Target, the delta subunit of formate dehydrogenase from Gammaproteobacteria: MSEQQLSNLIKMLEQIIANNLHQGEAAEVAEVAATHVHNFWARSMKQLIINLANTHPEQLSTVALQAVVLLQAKSVGQPASFNP

Starting antibody Fv: VH: QVQLQESGPGLVKPSETLSLTCTVSGGSISSGNYYWGWIRQPPGKGLEWIGSIDSQGLTSYNPSLKSRVTISVDTSKNQFSLKMNSMTAADTAVYYCARSRGSKTRFEYNWGDLKFAYWGQGTLVTVSS VL: QSALTQPPSVSGAPGQRVAISCTGSSANIGFGFHVHWYQQLPRTAPKLLIYGGSNRPSGVPDRFSGSQSGTSASLVITGLQPEDEADYFCQSYDIGLFALVFGTGTKVTVL

Computed backbone of the complex, before any changes:
Amino acid sequence: MSEQQLSNLIKMLEQIIANNLHQGEAAEVAEVAATHVHNFWARSMKQLIINLANTHPEQLSTVALQAVVLLQAKSVGQPASFNP
Amino acid sequence: QVQLQESGPGLVKPSETLSLTCTVSGGSISSGNYYWGWIRQPPGKGLEWIGSIDSQGLTSYNPSLKSRVTISVDTSKNQFSLKMNSMTAADTAVYYCARSRGSKTRFEYNWGDLKFAYWGQGTLVTVSS
Amino acid sequence: QSALTQPPSVSGAPGQRVAISCTGSSANIGFGFHVHWYQQLPRTAPKLLIYGGSNRPSGVPDRFSGSQSGTSASLVITGLQPEDEADYFCQSYDIGLFALVFGTGTKVTVL
């Protein structure tokens, strides 16, 4: 995994958060971001950001970490035949 | 020299709404990378975080209280406020306002590293019929 | 059920060393969130004593030290003084609760 690839994923996630601050509350921003990542990111990208959150949480904002926790919860419920 | 001072009623009837204000002096509430929080402590018990608001107006609330709590800022008065609906006897506590500096990360939204270096003196709020 | 557990009390004679544990879980300290410590003298507001696990704010004596590892943190007071008699609280963040969490509190008694 390249450092540049991971850096780009971090920037993408934090930009989604920055674009949604109008929600007014951190938990709402995190839910919107988690839903976007769940629906539109490739499985490999989701796995990379989840692994980063678990191994280097200091590289993400707290709102981003909340989004990844919510993302993990959404992913656990998906059938194996679903591949977004 | 930043100082925080809580103000509001010391007695609230059950089911009514608590409204507290924290007045900030010796600094501007709208400047810098700061988080403004409300924390409470029932008599003889521990500390409970109620919620915080950042310099951009983004709030974060304790989920156990979220349905009844609103935190807001009035920059023209250099104040931030707590509103808590549907008060019960279990809400009797000393209420503190406090300030944390934001993290030195590249992101402003780092609620996981709040550390409150400045506190008001606290105000006791009793909920009694 | 507190997310951060501390012993209810510890005691020591003047000059002795006391340690206060703060036991958390993988959702808070073990997830990587820093631990901060507060000292609360009777009938006063809490005072930030240690932040970021081990840093002292200006004005806090170097006999106070903090550390964290795994799912736990520790506050150590060396050279215990009578003025150290107070309640001590650890504080972190819990990513499962989406909340700042305070420890259960420890009363330090100087004998």

Numbering is sequential along each chain. The heavy chain meets target Gly24, Glu25 and Ala26, where a loop joins a helix, and its CDR-H3 loop hydrogen-bonds to target Thr62. The light chain covers a neighboring surface around target Leu65, Gln66 and Val69.

All structures and outcomes here come from computation, without experimental testing. Each trial edits the reference, meaning the best design so far.

## Trial 1

What follows from heavy-chain Leu58Phe with light-chain Phe31Leu and Ile95Val? Predicted affinity falls sharply. In the reference, these positions touch target Gly24 to Ala26, Pro57 and Leu65, and Leu65 and Gln66, respectively. Shrinking both light-chain residues may uncover target Leu65, but the variant cannot be placed reliably.

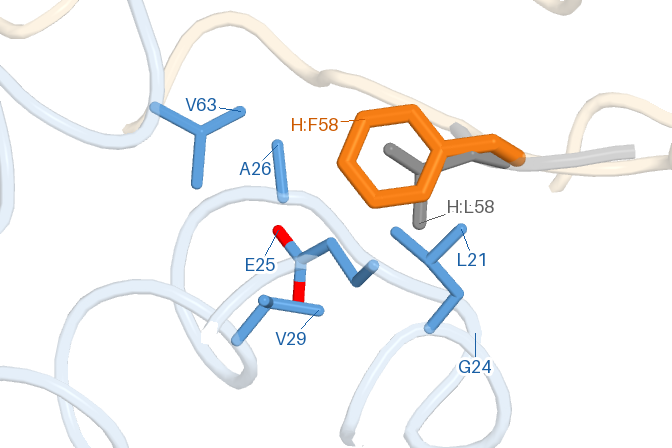
Heavy-chain Leu58Phe overlaid on the reference pose near target Gly24 to Ala26, with the old side chain gray, the new orange and target residues blue. Only one of the repeated predictions is pictured each time, with dashes for its possible hydrogen bonds; the discussion ignores those that don't recur across predictions.

## Trial 2

How do heavy-chain Tyr61Lys and Leu114Ile fare with light-chain His34Gly? The modelled interface improves, and this becomes the reference. Heavy-chain Tyr61 rested against target Glu25; Lys61 hydrogen-bonds to it through its own backbone, and its positive charge may suit this acidic neighbor. The other edited positions make no lasting target contact before or after, though they could contribute indirectly. Heavy-chain Lys66 loses its packing against target Glu25, and heavy-chain Tyr109 its backbone bond with target Thr62.

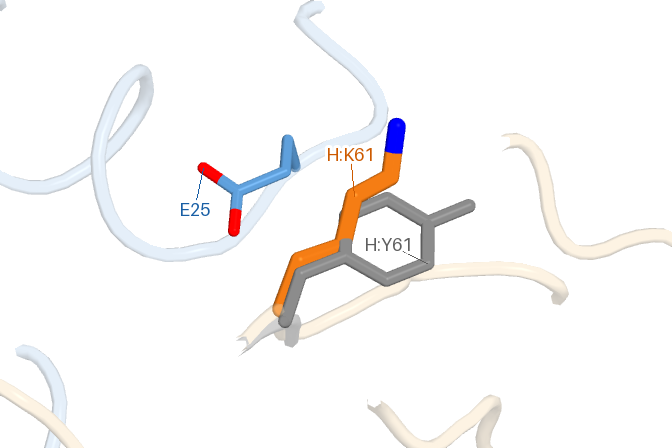
Heavy-chain Tyr61Lys beside target Glu25.

## Trial 3

What do light-chain Phe33Val and Phe98Tyr do? They bring a large predicted loss. Light-chain Phe33 only grazes target Leu65, while Phe98 lies against target Gln66, Val69 and Leu70. A hydroxyl may be costly to bury on this largely nonpolar patch, although no dependable pose shows that.

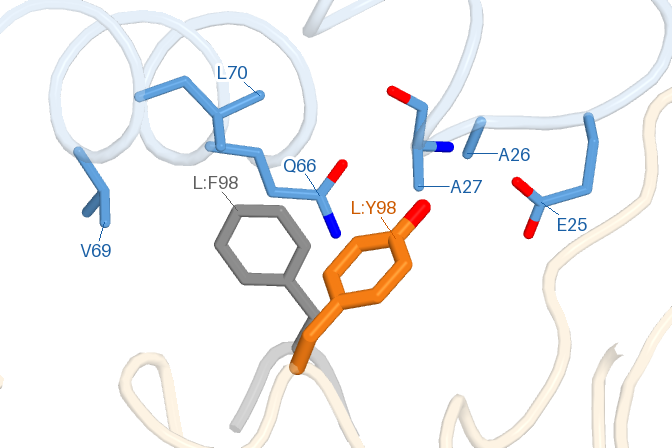
Light-chain Phe98Tyr overlaid on the reference pose near target Gln66, Val69 and Leu70.

## Trial 4

What about heavy-chain Trp111His and Gly112Phe? The pair is predicted to be strongly deleterious, leaving the pose uncertain. Both original residues bond through their backbones to target Thr62, and the tryptophan also covers target Ala26 and Thr62. Histidine offers less surface, and replacing glycine may distort the loop.

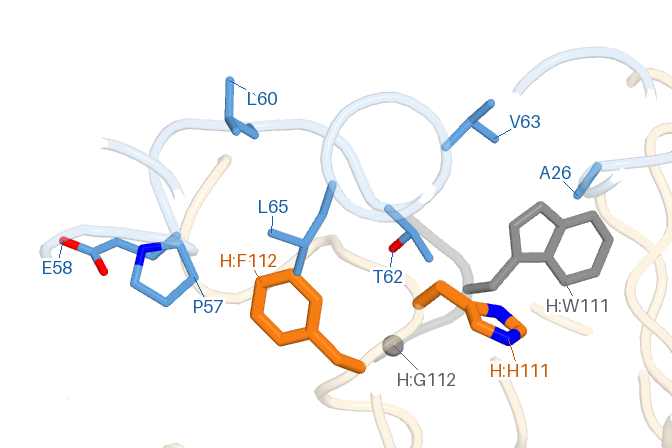
Heavy-chain Trp111His and Gly112Phe near target Ala26 and Thr62.

## Trial 5

How does heavy-chain Phe107Pro combine with light-chain Phe33Ile and Phe98Val? The modelled interface deteriorates badly. Heavy-chain Phe107 contacts target Glu14 and Gln59 to Ser61, while the light-chain rings lie along the target's Leu65 to Leu70 stretch. Removing so much aromatic surface may explain why no clear pose emerges.

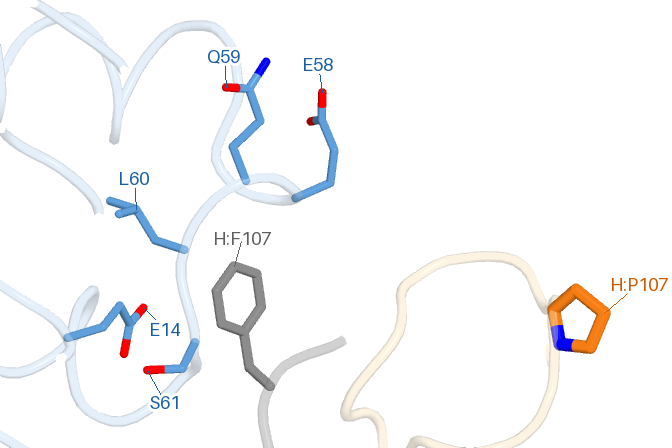
Heavy-chain Phe107Pro overlaid on the reference pose near target Glu14 and Gln59 to Ser61.

## Trial 6

What happens with heavy-chain Leu58Phe and light-chain Tyr93Val? Predicted affinity falls steeply, and the placement becomes unreliable. The leucine meets target Gly24 and Glu25; the tyrosine leans on target Thr62 and hydrogen-bonds to Gln66. Valine's side chain cannot make that bond, but crowding by the new phenylalanine is also plausible.

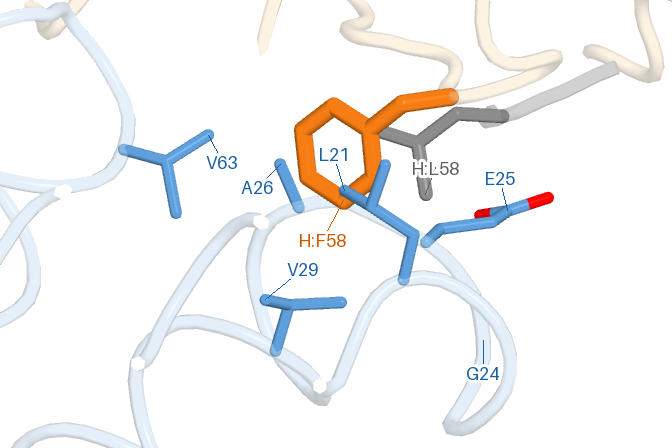
Heavy-chain Leu58Phe near target Gly24, Glu25 and Ala26.

## Trial 7

Where do heavy-chain Leu58Glu and Trp111Val lead with light-chain Phe98Leu? The result is a large predicted loss, without a trustworthy pose. Glutamate may repel target Glu25, which the leucine touched. The other edits shrink side chains that covered target Thr62 and Val69, respectively.

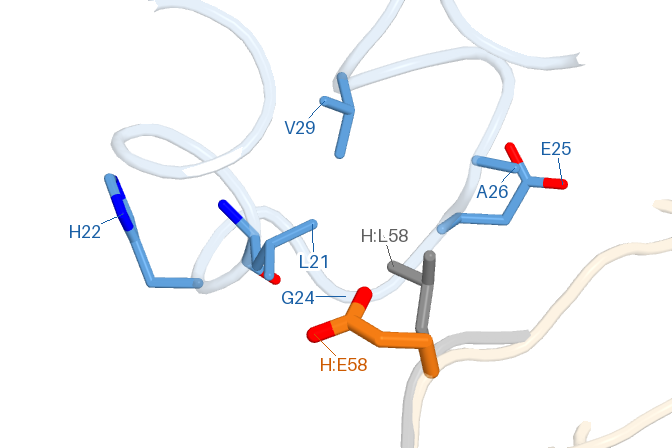
Heavy-chain Leu58Glu overlaid on the reference pose near target Gly24 and Glu25.

## Trial 8

What comes of heavy-chain Gln56Tyr and Trp111Gly with light-chain Ile95Thr? The modelled interface deteriorates greatly, and its geometry is unresolved. Heavy-chain Gln56 has no persistent contact to lose. Likelier causes are stripping the tryptophan from target Ala26 and Thr62, or putting polar threonine beside target Leu65.

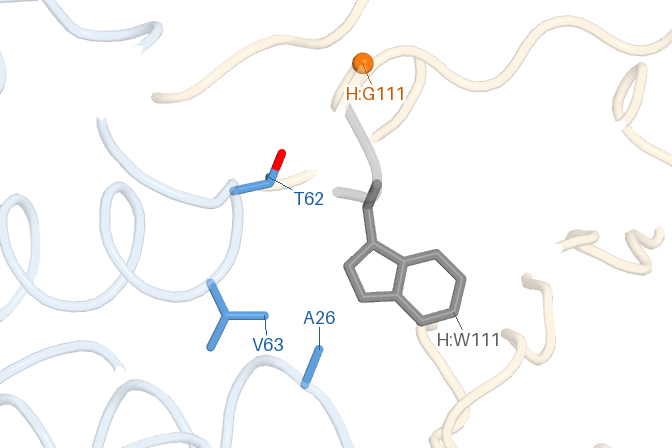
Heavy-chain Trp111Gly overlaid on the reference pose near target Ala26, Thr62 and Val63.

## Trial 9

How do heavy-chain Leu58Tyr, Phe107Glu and Asn110Gln perform? Together they are predicted to be highly deleterious. They add bulk beside target Gly24, replace a ring near target Glu14 with a like charge, and lengthen a residue bonded to target Thr62. With no credible pose, any of these could be responsible.

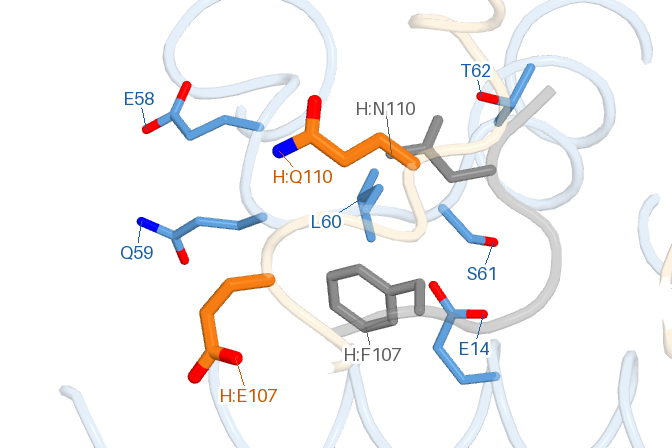
Heavy-chain Phe107Glu and Asn110Gln overlaid on the reference pose near target Glu14 and Thr62.

## Trial 10

What if heavy-chain Lys61Tyr and light-chain Gly34His restore the starting residues? Predicted affinity falls far below the reference. The pose shifts, packing replaces the backbone bond to target Glu25, and light-chain position 34 still makes no stable contact. Heavy-chain Ile114 remains, so it seems insufficient for the earlier predicted gain: the lysine, the glycine or both appear to matter.

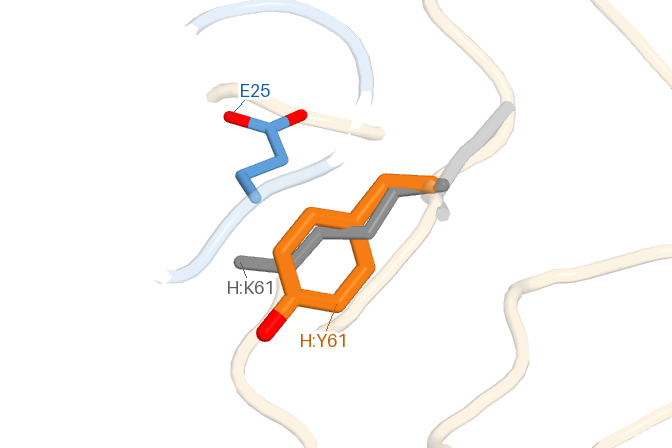
Heavy-chain Lys61Tyr beside target Glu25.

## Trial 11

What is the effect of heavy-chain Thr59Ser and light-chain Tyr93Phe? Predicted affinity rises, and both edits enter the reference. Serine keeps the backbone bond with target Ala26 but loses the bonds to Gly24. Phenylalanine gives up target Thr62 and Gln66 and merely brushes Leu65.

The pose shifts, which may repay these losses. Heavy-chain Tyr35 now hydrogen-bonds to target Thr62, and heavy-chain Tyr109 regains its backbone bond there. Heavy-chain Lys61 trades its backbone bond to target Glu25 for a salt bridge, while heavy-chain Lys66 loses its own bridge and Leu58 leaves target Gly24. Neither edit can be credited separately.

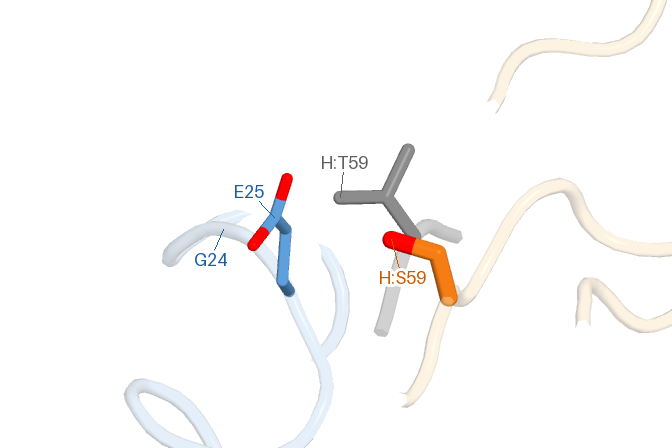
Heavy-chain Thr59Ser beside target Gly24 and Glu25.

## Trial 12

How does the design respond to heavy-chain Asn110Tyr and light-chain Ile95Asp? A large predicted loss follows, with no settled pose. In the reference, the asparagine touches target Glu58 and bonds to its backbone, while the isoleucine covers target Leu65 and Val69. Tyrosine may not fit, and aspartate would put charge against nonpolar surface.

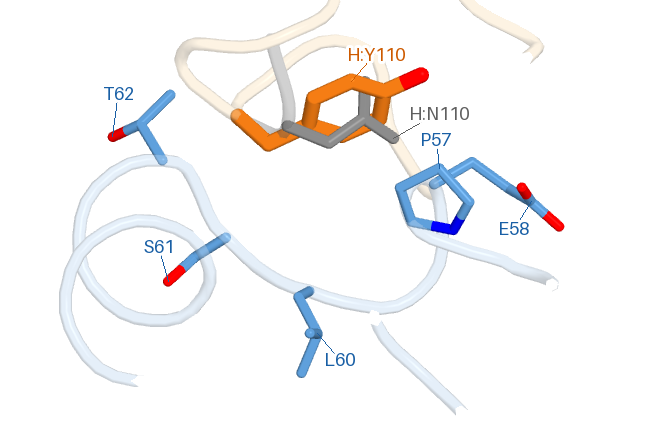
Heavy-chain Asn110Tyr overlaid on the reference pose near target Pro57 and Glu58.

## Trial 13

What do heavy-chain Leu58Phe and Asn110Gly yield with light-chain Ile95Leu? The modelled interface deteriorates severely. The edits enlarge the side chain against target Glu25 and Ala26, remove the one at Glu58, and reshape the one on Leu65 and Val69. The new contacts cannot be read with confidence, so the cause stays open.

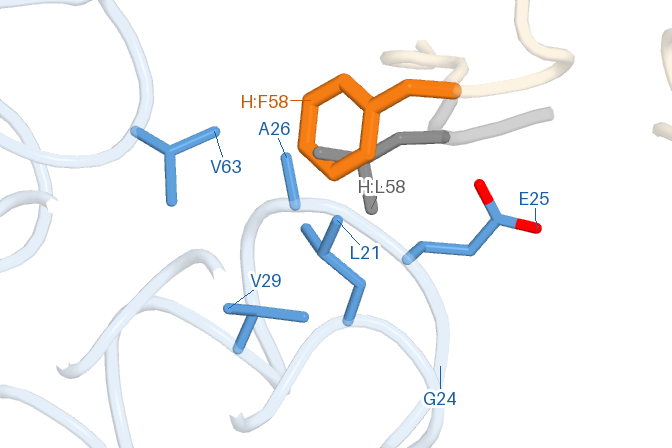
Heavy-chain Leu58Phe near target Glu25, Ala26 and Val29.

## Trial 14

What results from heavy-chain Ser60Phe, Glu108Tyr and Trp111Ser? Predicted affinity falls a long way. Heavy-chain position 60 goes from skimming target Ala26 to lying against Ala26, Thr62 and Val63, while position 108 stays without steady contact. The tryptophan covered target Thr62 and Leu65 and bonded to the Thr62 backbone; serine scarcely reaches target Leu60 and Leu65.

Light-chain Phe98 gains contact with target Thr62, but heavy-chain Tyr109 loses its bond there and light-chain Phe33 leaves target Glu58. The added packing apparently cannot offset what is lost.

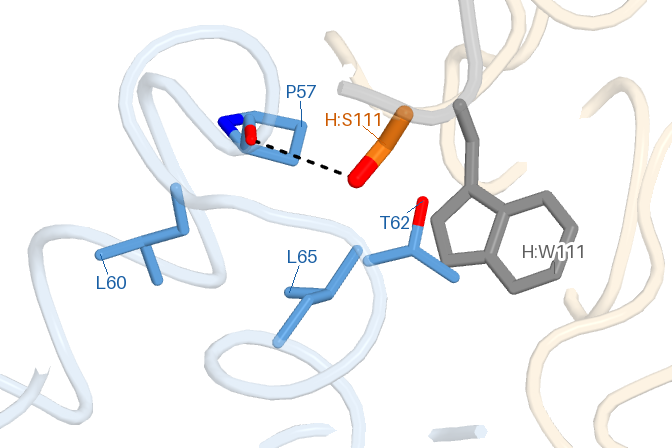
Heavy-chain Trp111Ser near target Leu60, Thr62 and Leu65.

## Trial 15

How do heavy-chain Arg106Val, Glu108Ile and Tyr109Pro turn out? They are predicted to be very deleterious, and no reliable pose forms. Of the original residues, only the tyrosine holds the target steadily, backbone to backbone with Thr62. Proline lacks an amide hydrogen and restricts the loop, so it may break that bond.

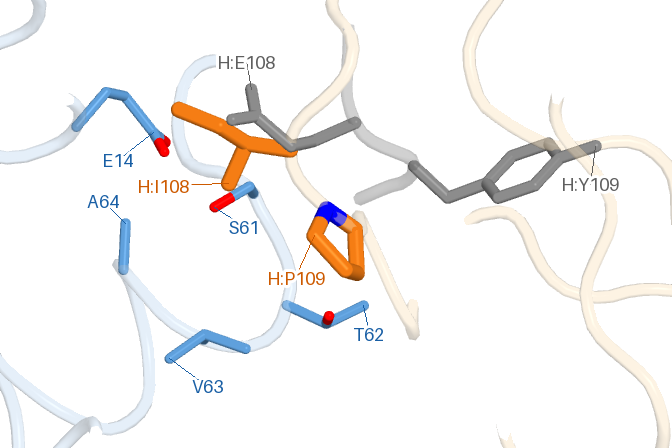
Heavy-chain Glu108Ile and Tyr109Pro overlaid on the reference pose near target Ser61 and Thr62.

## The design and its target

The best design comes from trial 11: VH: QVQLQESGPGLVKPSETLSLTCTVSGGSISSGNYYWGWIRQPPGKGLEWIGSIDSQGLSSKNPSLKSRVTISVDTSKNQFSLKMNSMTAADTAVYYCARSRGSKTRFEYNWGDIKFAYWGQGTLVTVSS VL: QSALTQPPSVSGAPGQRVAISCTGSSANIGFGFGVHWYQQLPRTAPKLLIYGGSNRPSGVPDRFSGSQSGTSASLVITGLQPEDEADYFCQSFDIGLFALVFGTGTKVTVL

It carries heavy-chain Thr59Ser, Tyr61Lys and Leu114Ile with light-chain His34Gly and Tyr93Phe. Its interface is confidently modelled, with a large predicted gain over the start.

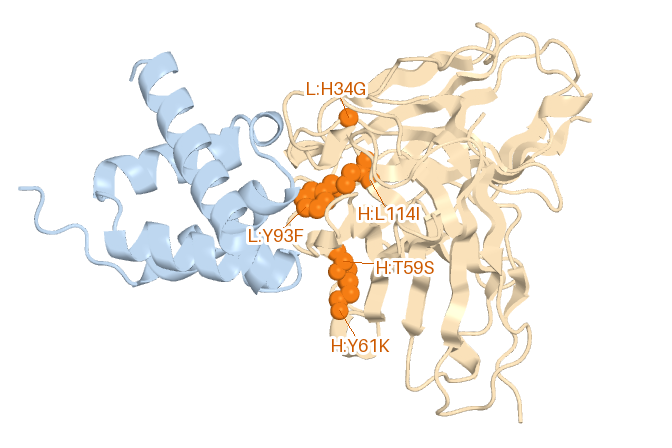
The final complex, with the target pale blue, the binder pale orange and side chains that differ from the start as orange spheres.

The predictions favor hydrogen bonds around target Thr62, supplied by heavy-chain Tyr35, the Tyr109 backbone and a large aromatic Trp111, with a compact, polar heavy-chain Asn110 at target Glu58. At target Glu25 and Ala26, they favor a heavy chain with leucine at 58, a backbone bond from a small residue at 59 and a positive charge at 61. Nonpolar light-chain Phe31, Phe33, Ile95 and Phe98 cover the patch around target Pro57, Leu65 and Val69.

They disfavor rings or negative charge at heavy-chain 58, smaller residues at heavy-chain 111, proline at heavy-chain 107 or 109, and the replacements tried at heavy-chain 110 and light-chain 95 and 98. Each of these warnings rests on combined edits, so the individual effects remain inferences.